# Varying a minibinder against a stress-response A/B barrel protein

An arginine sits on a strand beside a helical patch of the target, a bacterial stress-response A/B barrel domain-containing protein. Its side chain offers a binder both a positive charge and a long surface to lie against.

Target sequence: MIRHIVMWKLKESAEGSSKIENAKKIKSELEALKSVIDEIEEIEVGINSSYAPDGNFDAVLSMTCSDFDALKRYAAHPAHQEIVQFMKKIVESRSAVDFEV

The starting minibinder, 80 residues long: GFGDESYTTFEEAMDQLFYLFLYGDEDLDFSDELFDEFFRLMQLAAALHENNGSPEEQQRFIRRFKRFLRRARRALAAQQ

This is the structural model for those sequences.
Amino acid sequence: MIRHIVMWKLKESAEGSSKIENAKKIKSELEALKSVIDEIEEIEVGINSSYAPDGNFDAVLSMTCSDFDALKRYAAHPAHQEIVQFMKKIVESRSAVDFEV
Amino acid sequence: GFGDESYTTFEEAMDQLFYLFLYGDEDLDFSDELFDEFFRLMQLAAALHENNGSPEEQQRFIRRFKRFLRRARRALAAQQ
């Protein structure tokens, strides 16, 4: 199994919405992919807590799939790519790690 | 590896394409048209890999990917 972790720093406002509104939107849309993309074994988006430092990244994806070929199919899936099109407009920076579980 | 226009195998080209998307360090500020081509290449590569695409289909993919890389390099140079 491969766990795909992505963290984002979001723009303070973009696409007519605040950072927190955009974080909630990508959480809802990414988690909904579970029912659309067969490669997804587990998926969750976390949002930086109001109790956490403001300097932290704003949101994190944790997605688990079977192997790197599955990760590639997830990345290329049209439903995922629609979300990425939106994300490029709201993201300031991105970091990722992929590891075996 | 990334950005090499030499004649690579389909597997090498596919891996470079997905590496750019998954692990690219640069904030790729591409136009919508260039991003659409990026996504179409990813969909095509995944389909050819899964369905054992013919050598001719694989070579067409490689040429299209090299053209995309040249477009991407020009876009980045224009931003500097």

All structures and binding effects here were computed, and none was measured.

At the start, the binder's first helix reached that arginine, Arg94, and touched target residues including Leu71, Ala75 and Asp98. Its third helix ran along the target's Gln81, Val84, Gln85 and Lys88. Each round made substitutions in the best binder so far, called the reference.

## Round 1: Tyr23→Thr and Asp36→Leu

The predicted effect on affinity was severely detrimental. Binder Tyr23 had rested against and hydrogen-bonded to target Asp98, while binder Asp36 had bonded to target Gln85. The variant could not be placed reliably, and the pairing obscured which substitution was responsible.

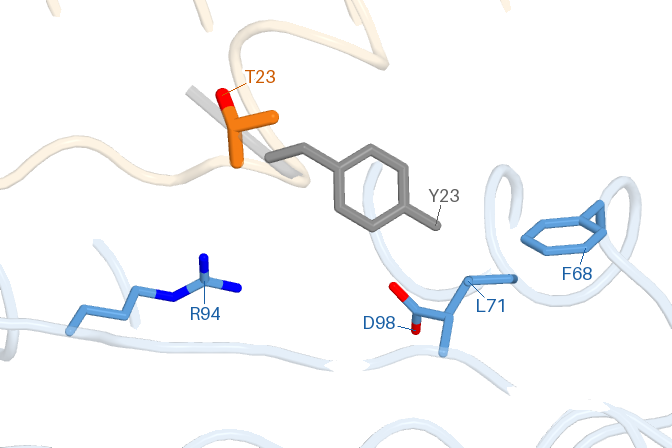
Tyr23→Thr, with the old side chain gray, the new one orange, and target Phe68, Leu71, Arg94 and Asp98 blue. These views use one predicted model apiece and draw its polar contacts as dashes; the description keeps to bonds found in a majority of the models.

## Round 2: Leu22→Ala

With alanine here, the binder was expected to fall far short of the reference. Leu22, in the first helix, had packed against target Leu71 and made a backbone hydrogen bond to target Arg94. No dependable complex emerged. Alanine keeps the backbone, so lost hydrophobic bulk was the likelier cause.

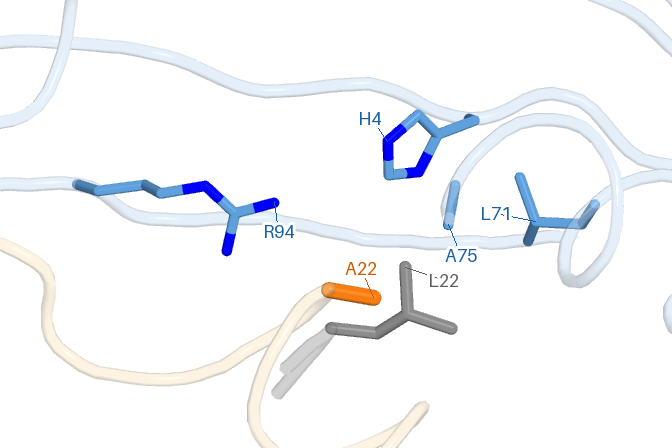
Leu22→Ala near target His4, Leu71, Ala75 and Arg94.

## Round 3: Leu22→Asp

Once aspartate took the same position, predicted binding was looser. The binder's placement was again uncertain. A carboxylate probably made a poor neighbor for target Leu71, although the contacts did not explain why it cost less than alanine.

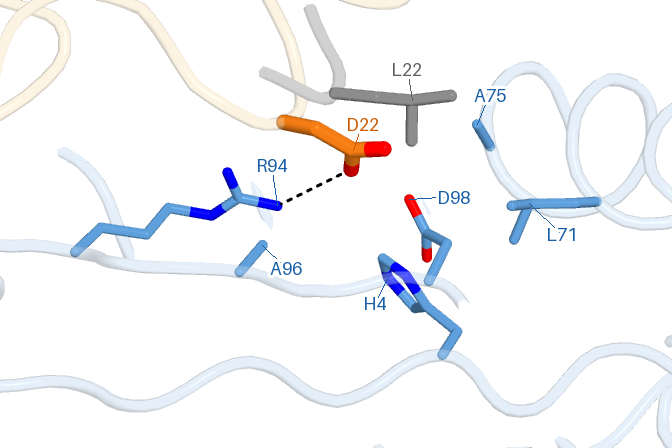
Leu22→Asp near target Leu71, Arg94 and Asp98.

## Round 4: Pro55→Asp

Per the model, this substitution probably did not alter affinity. Position 55, in the binder's fourth helix, had no lasting target contact with either residue. The starting design remained the reference.

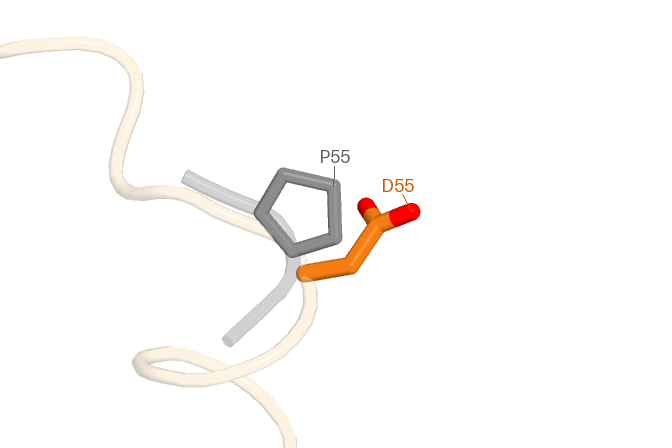
Pro55→Asp, with no target residue close enough to draw.

## Round 5: Phe39→Leu

I'd call this a predicted winner, and it became the reference. Leucine kept this third-helix position's contacts with target Gln81, Val84 and Gln85, while binder Phe35 gained packing against Val84. The smaller side chain may have let its neighbor settle closer.

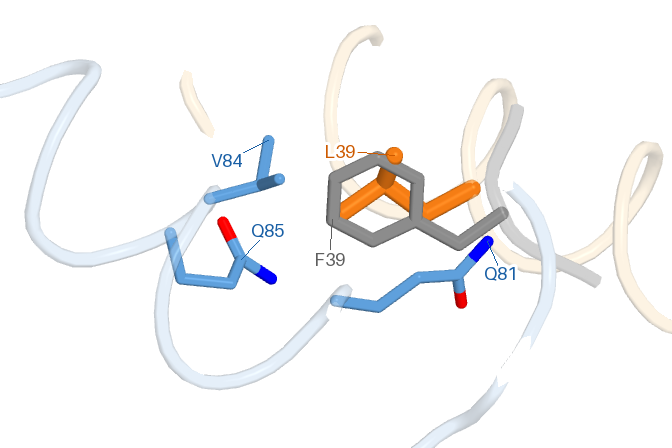
Phe39→Leu beside target Gln81, Val84 and Gln85.

## Round 6: Phe30→Leu

The computed consequence was strengthened binding, and Leu30 was carried forward. This loop position kept its backbone hydrogen bond to target Lys88, but its neighbors' contacts shifted. Target Arg94 traded a backbone bond with binder Leu22 for one with Gly24 and gained a salt bridge to binder Asp27. Binder Leu28 also came against Lys88, suggesting that the loop fitted better without the ring.

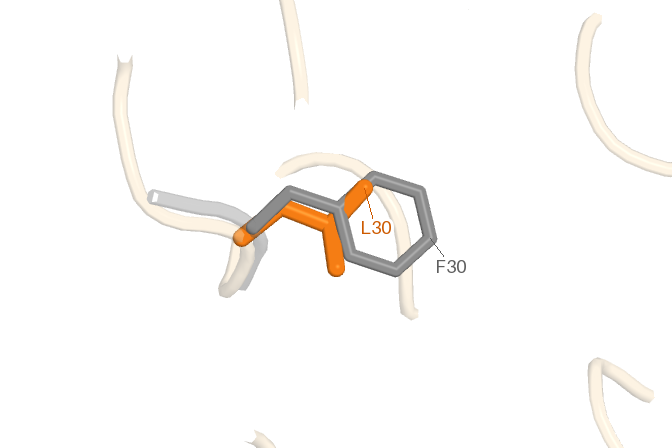
Phe30→Leu, with no target residue within drawing range.

## Round 7: Phe35→Ser

The modelled effect on affinity was strongly detrimental. The third helix's Phe35 had covered target Val84 and Lys88, and without it no convincing arrangement appeared. Small, polar serine presumably could not replace that hydrophobic cover.

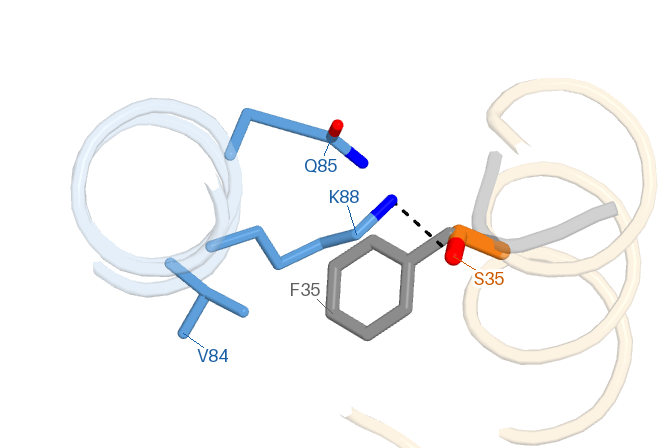
Phe35→Ser beside target Val84, Gln85 and Lys88.

## Round 8: Leu39→Phe

With phenylalanine restored, the binder was predicted to trail the reference badly. The ring touched only target Gln81, losing the backbone bond there and the packing against Val84 and Gln85. The reversal cost more than round 5 had gained, perhaps because the Leu30 binder sat differently.

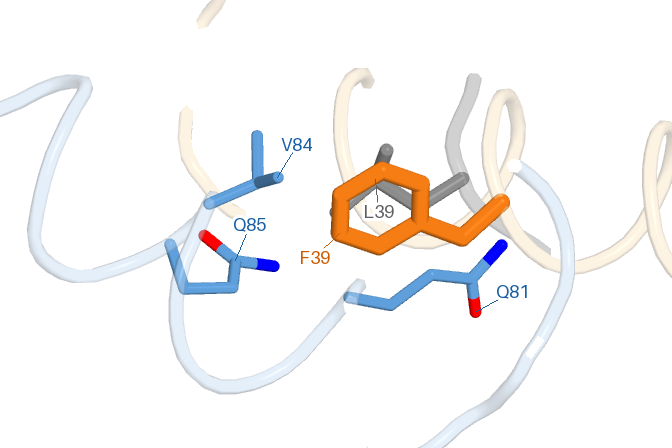
Leu39→Phe beside target Gln81, Val84 and Gln85.

## Round 9: Tyr23→Lys and Ala46→Arg

Once both were in place, the modelled binder held on far more loosely. Lys23 lost tyrosine's grip on target Asp98 and only grazed Arg94, which also lost its links to binder Gly24 and Asp27. In the third helix, Arg46 reached target Ala76 and His77. Positive charge near Arg94 may have hurt, but neither substitution was tested alone.

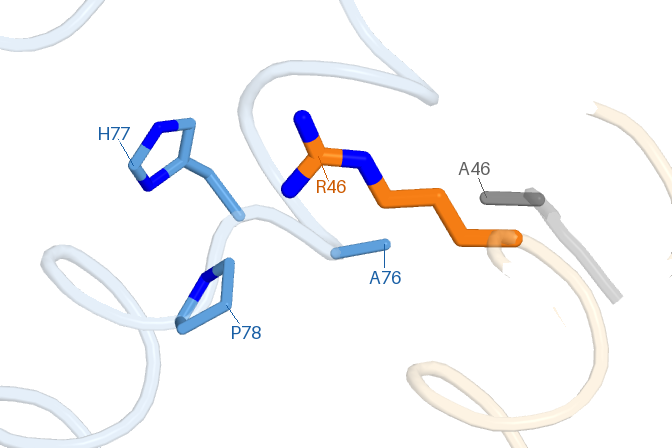
Ala46→Arg beside target Ala76, His77 and Pro78.

## Round 10: Asp32→Glu

According to the model, affinity probably stayed the same, so Asp32 remained. The longer third-helix acid gave up a salt bridge to target Lys88 and leaned on neighboring Lys89, apparently an even trade.

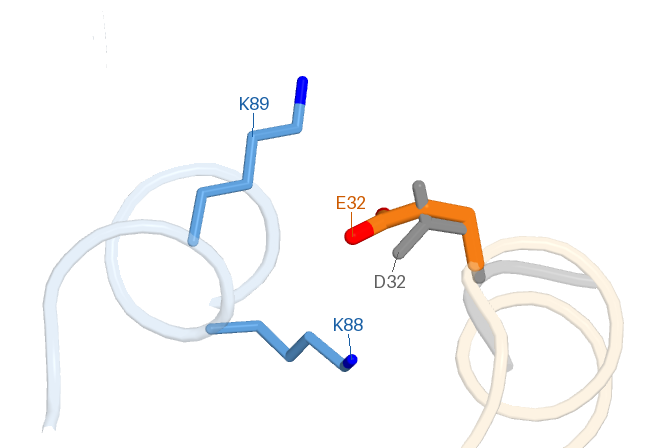
Asp32→Glu beside target Lys88 and Lys89.

## Round 11: Asp27→Trp

I'd count this a winner for predicted binding, and it joined the reference. In the binder's second helix, a salt bridge to target Arg94 gave way to packing against Val84, Lys88 and Arg94. Binder Leu22 and Leu28 gained backbone bonds to the target, though binder Asp32 lost its salt bridge. Lysine and arginine have long hydrocarbon stems, and covering them with a broad ring plausibly outweighed pairing their charges.

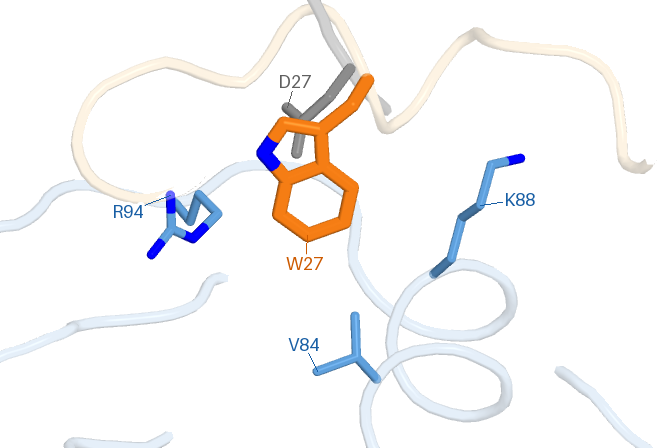
Asp27→Trp among target Val84, Lys88 and Arg94.

## Round 12: Ala46→Val and Leu69→Ser

The predicted consequence was stronger binding, and both were kept. Binder Ala46 had only brushed target Ala76, whereas valine packed against it and Arg73. Position 69, in the fourth helix, made no persistent target contact before or after. Valine offered the visible explanation, but its contribution was not isolated.

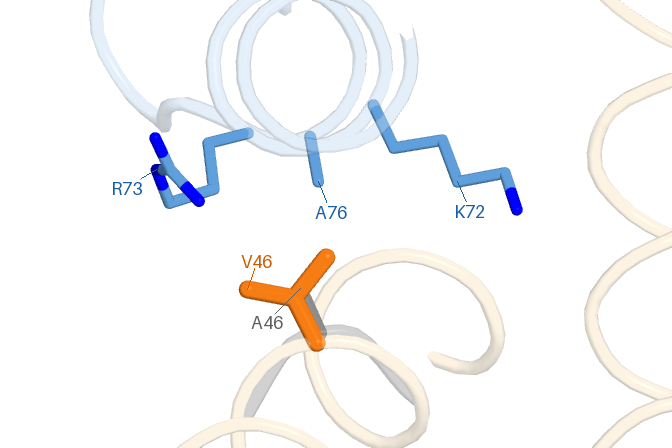
Ala46→Val beside target Lys72, Arg73 and Ala76.

## Round 13: Phe18→Tyr and Leu22→Asn

The expected effect of this first-helix pair was detrimental. Tyr18 touched target Leu71 in place of Ala76, while Asn22 left Leu71 and added hydrogen bonds to target Arg94 and Asp98. Binder Tyr23, Gly24 and Met42 also lost contacts. The new polar bonds seemingly could not repay those losses, though either substitution could have been responsible.

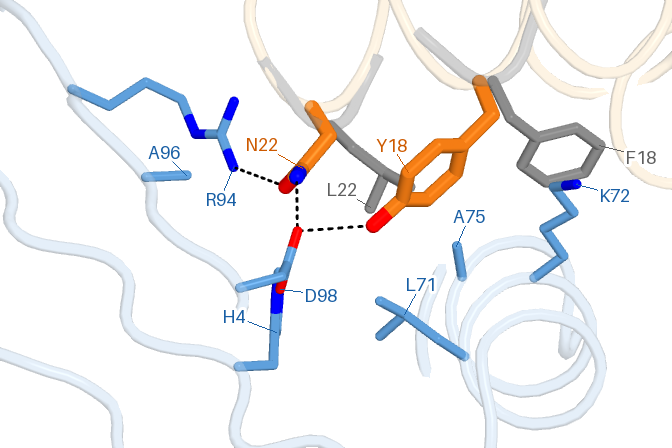
Phe18→Tyr and Leu22→Asn near target Leu71, Lys72, Ala75, Arg94 and Asp98.

## Round 14: Glu50→Asp

With aspartate included, the binder was predicted to track the reference closely. The shorter third-helix acid stopped packing against target Arg73 but kept the salt bridge, which may have been enough. Glu50 stayed.

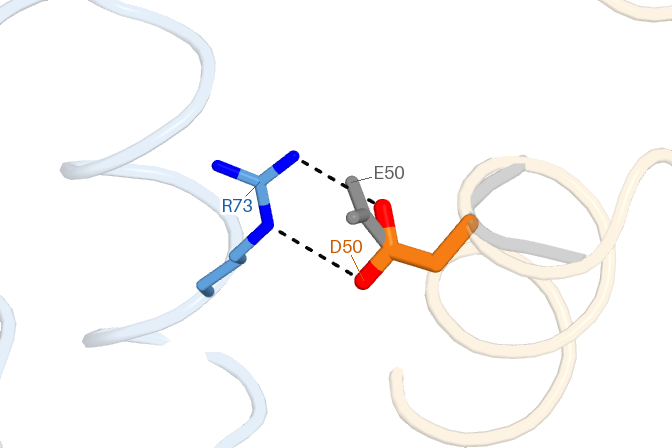
Glu50→Asp beside target Arg73.

## Round 15: Asp36→Leu

Once leucine was introduced alone, the modelled binder bound as before, and the reference stood. A hydrogen bond to target Gln85 dwindled to a faint touch at no apparent cost. That pointed to Tyr23→Thr as the trouble in round 1, although the surrounding binder had since changed.

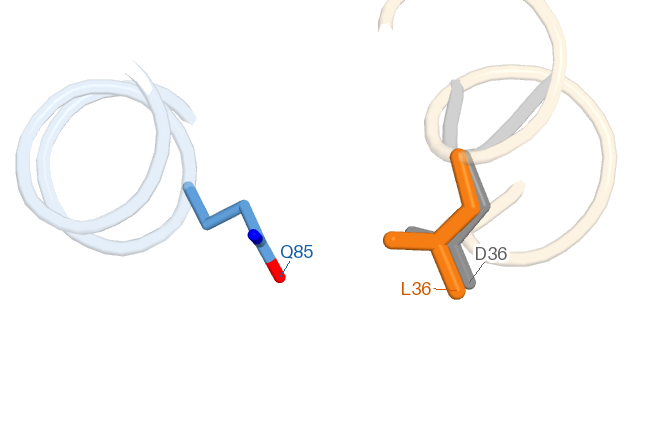
Asp36→Leu beside target Gln85.

## Round 16: Leu22→Gln and Leu39→Trp

Per the model, this pair probably lowered affinity. Gln22 kept the backbone bond to target Arg94 but lost Leu71. Trp39 shifted toward target Ala76 and Pro78, while binder Phe18 and Met42 lost their hold on Ala76. Polarity at 22, crowding at 39, or both could have explained the decline.

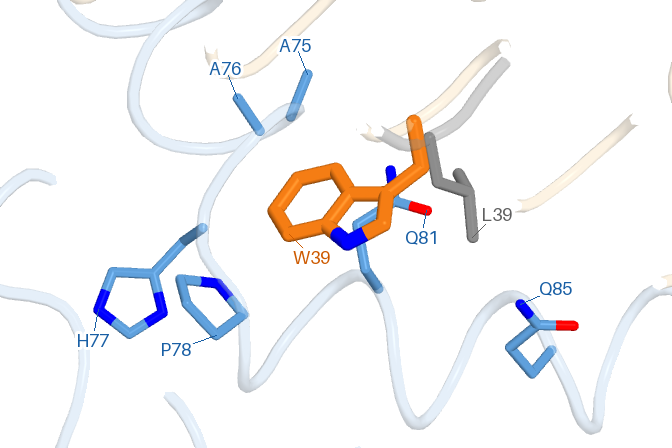
Leu39→Trp near target Ala76, Pro78, Gln81 and Gln85.

## Round 17: Met42→Glu

I'd call this neutral for predicted binding, and it was not kept. Glutamate, in the third helix, still touched target Ala76, and a new hydrogen bond to target Gln81 perhaps offset the lost packing against Ala75.

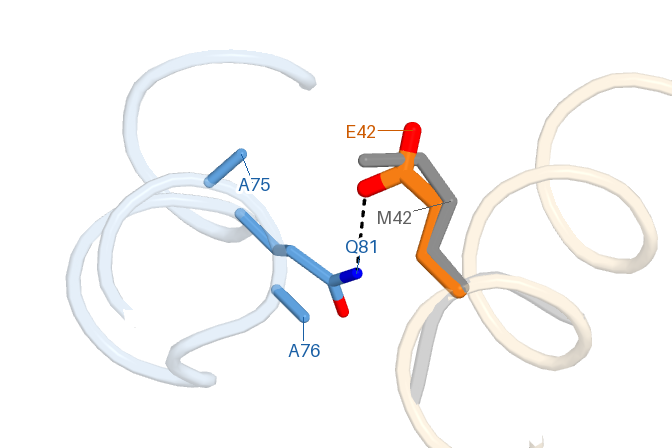
Met42→Glu beside target Ala75, Ala76 and Gln81.

## Round 18: Phe35→Leu

The computed consequence was preserved binding, so Phe35 stayed. Leucine held target Gln85 and Lys88, while binder Leu39 took over the contact with target Val84. Set beside the serine result, this suggested that hydrophobic bulk mattered more than an aromatic ring.

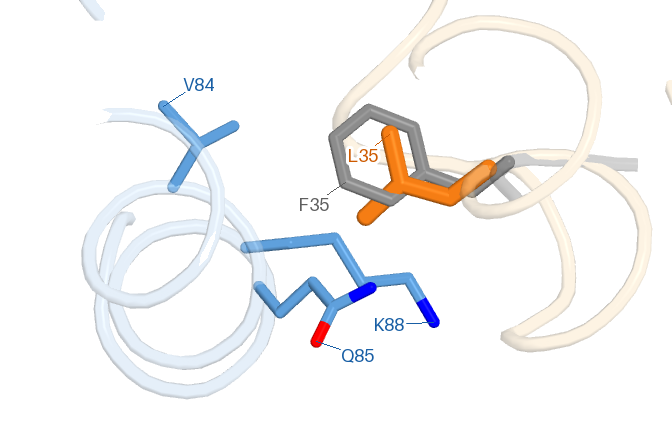
Phe35→Leu beside target Val84, Gln85 and Lys88.

## Round 19: Leu30→Ile

No effect on affinity was expected, and Leu30 remained. The loop kept its backbone bond to target Lys88, which either isomer could supply. Binder Asp32 regained its salt bridge to that lysine without evident benefit.

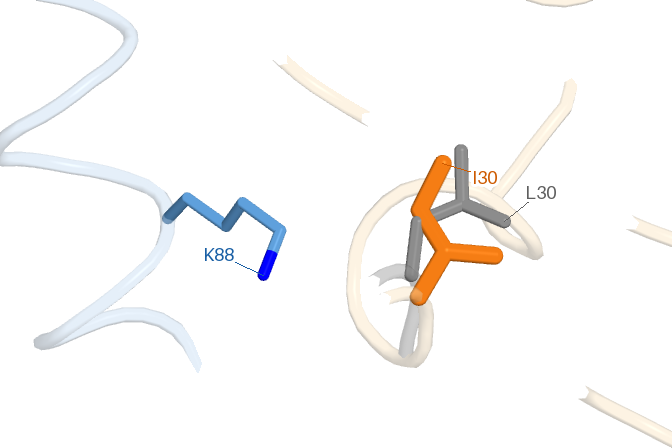
Leu30→Ile beside target Lys88.

## The final design

The best design came from round 12 and carried Asp27→Trp, Phe30→Leu, Phe39→Leu, Ala46→Val and Leu69→Ser. It was predicted to bind far better than the start, with a confidently modelled interface.

Final sequence: GFGDESYTTFEEAMDQLFYLFLYGDEWLDLSDELFDEFLRLMQLAVALHENNGSPEEQQRFIRRFKRFSRRARRALAAQQ

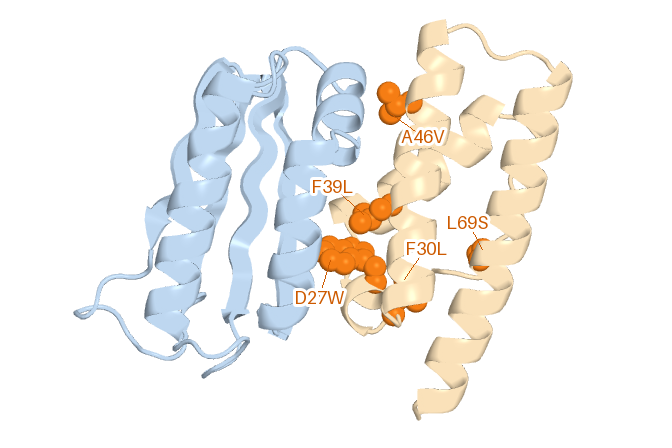
The final complex, with the target pale blue, the binder pale orange, and side chains that differ from the start as orange spheres.

## What this target wants

In the binder's first helix, the predictions favored Leu22 against target Leu71 and, less directly, Tyr23 against target Asp98, with binder Phe18 and Phe21 covering target Ala75. They favored tryptophan at binder position 27, spanning target Val84, Lys88 and Arg94, and leucine or isoleucine in the loop at 30.

Along the binder's third helix, they favored phenylalanine or leucine at 35, leucine at 39 and possibly valine at 46. Positions 32, 36, 42 and 50 tolerated the replacements tried. The predictions argued against small or polar residues at 22, serine at 35, and aromatic rings at 30 or 39, while paired substitutions cautioned against replacing Tyr23.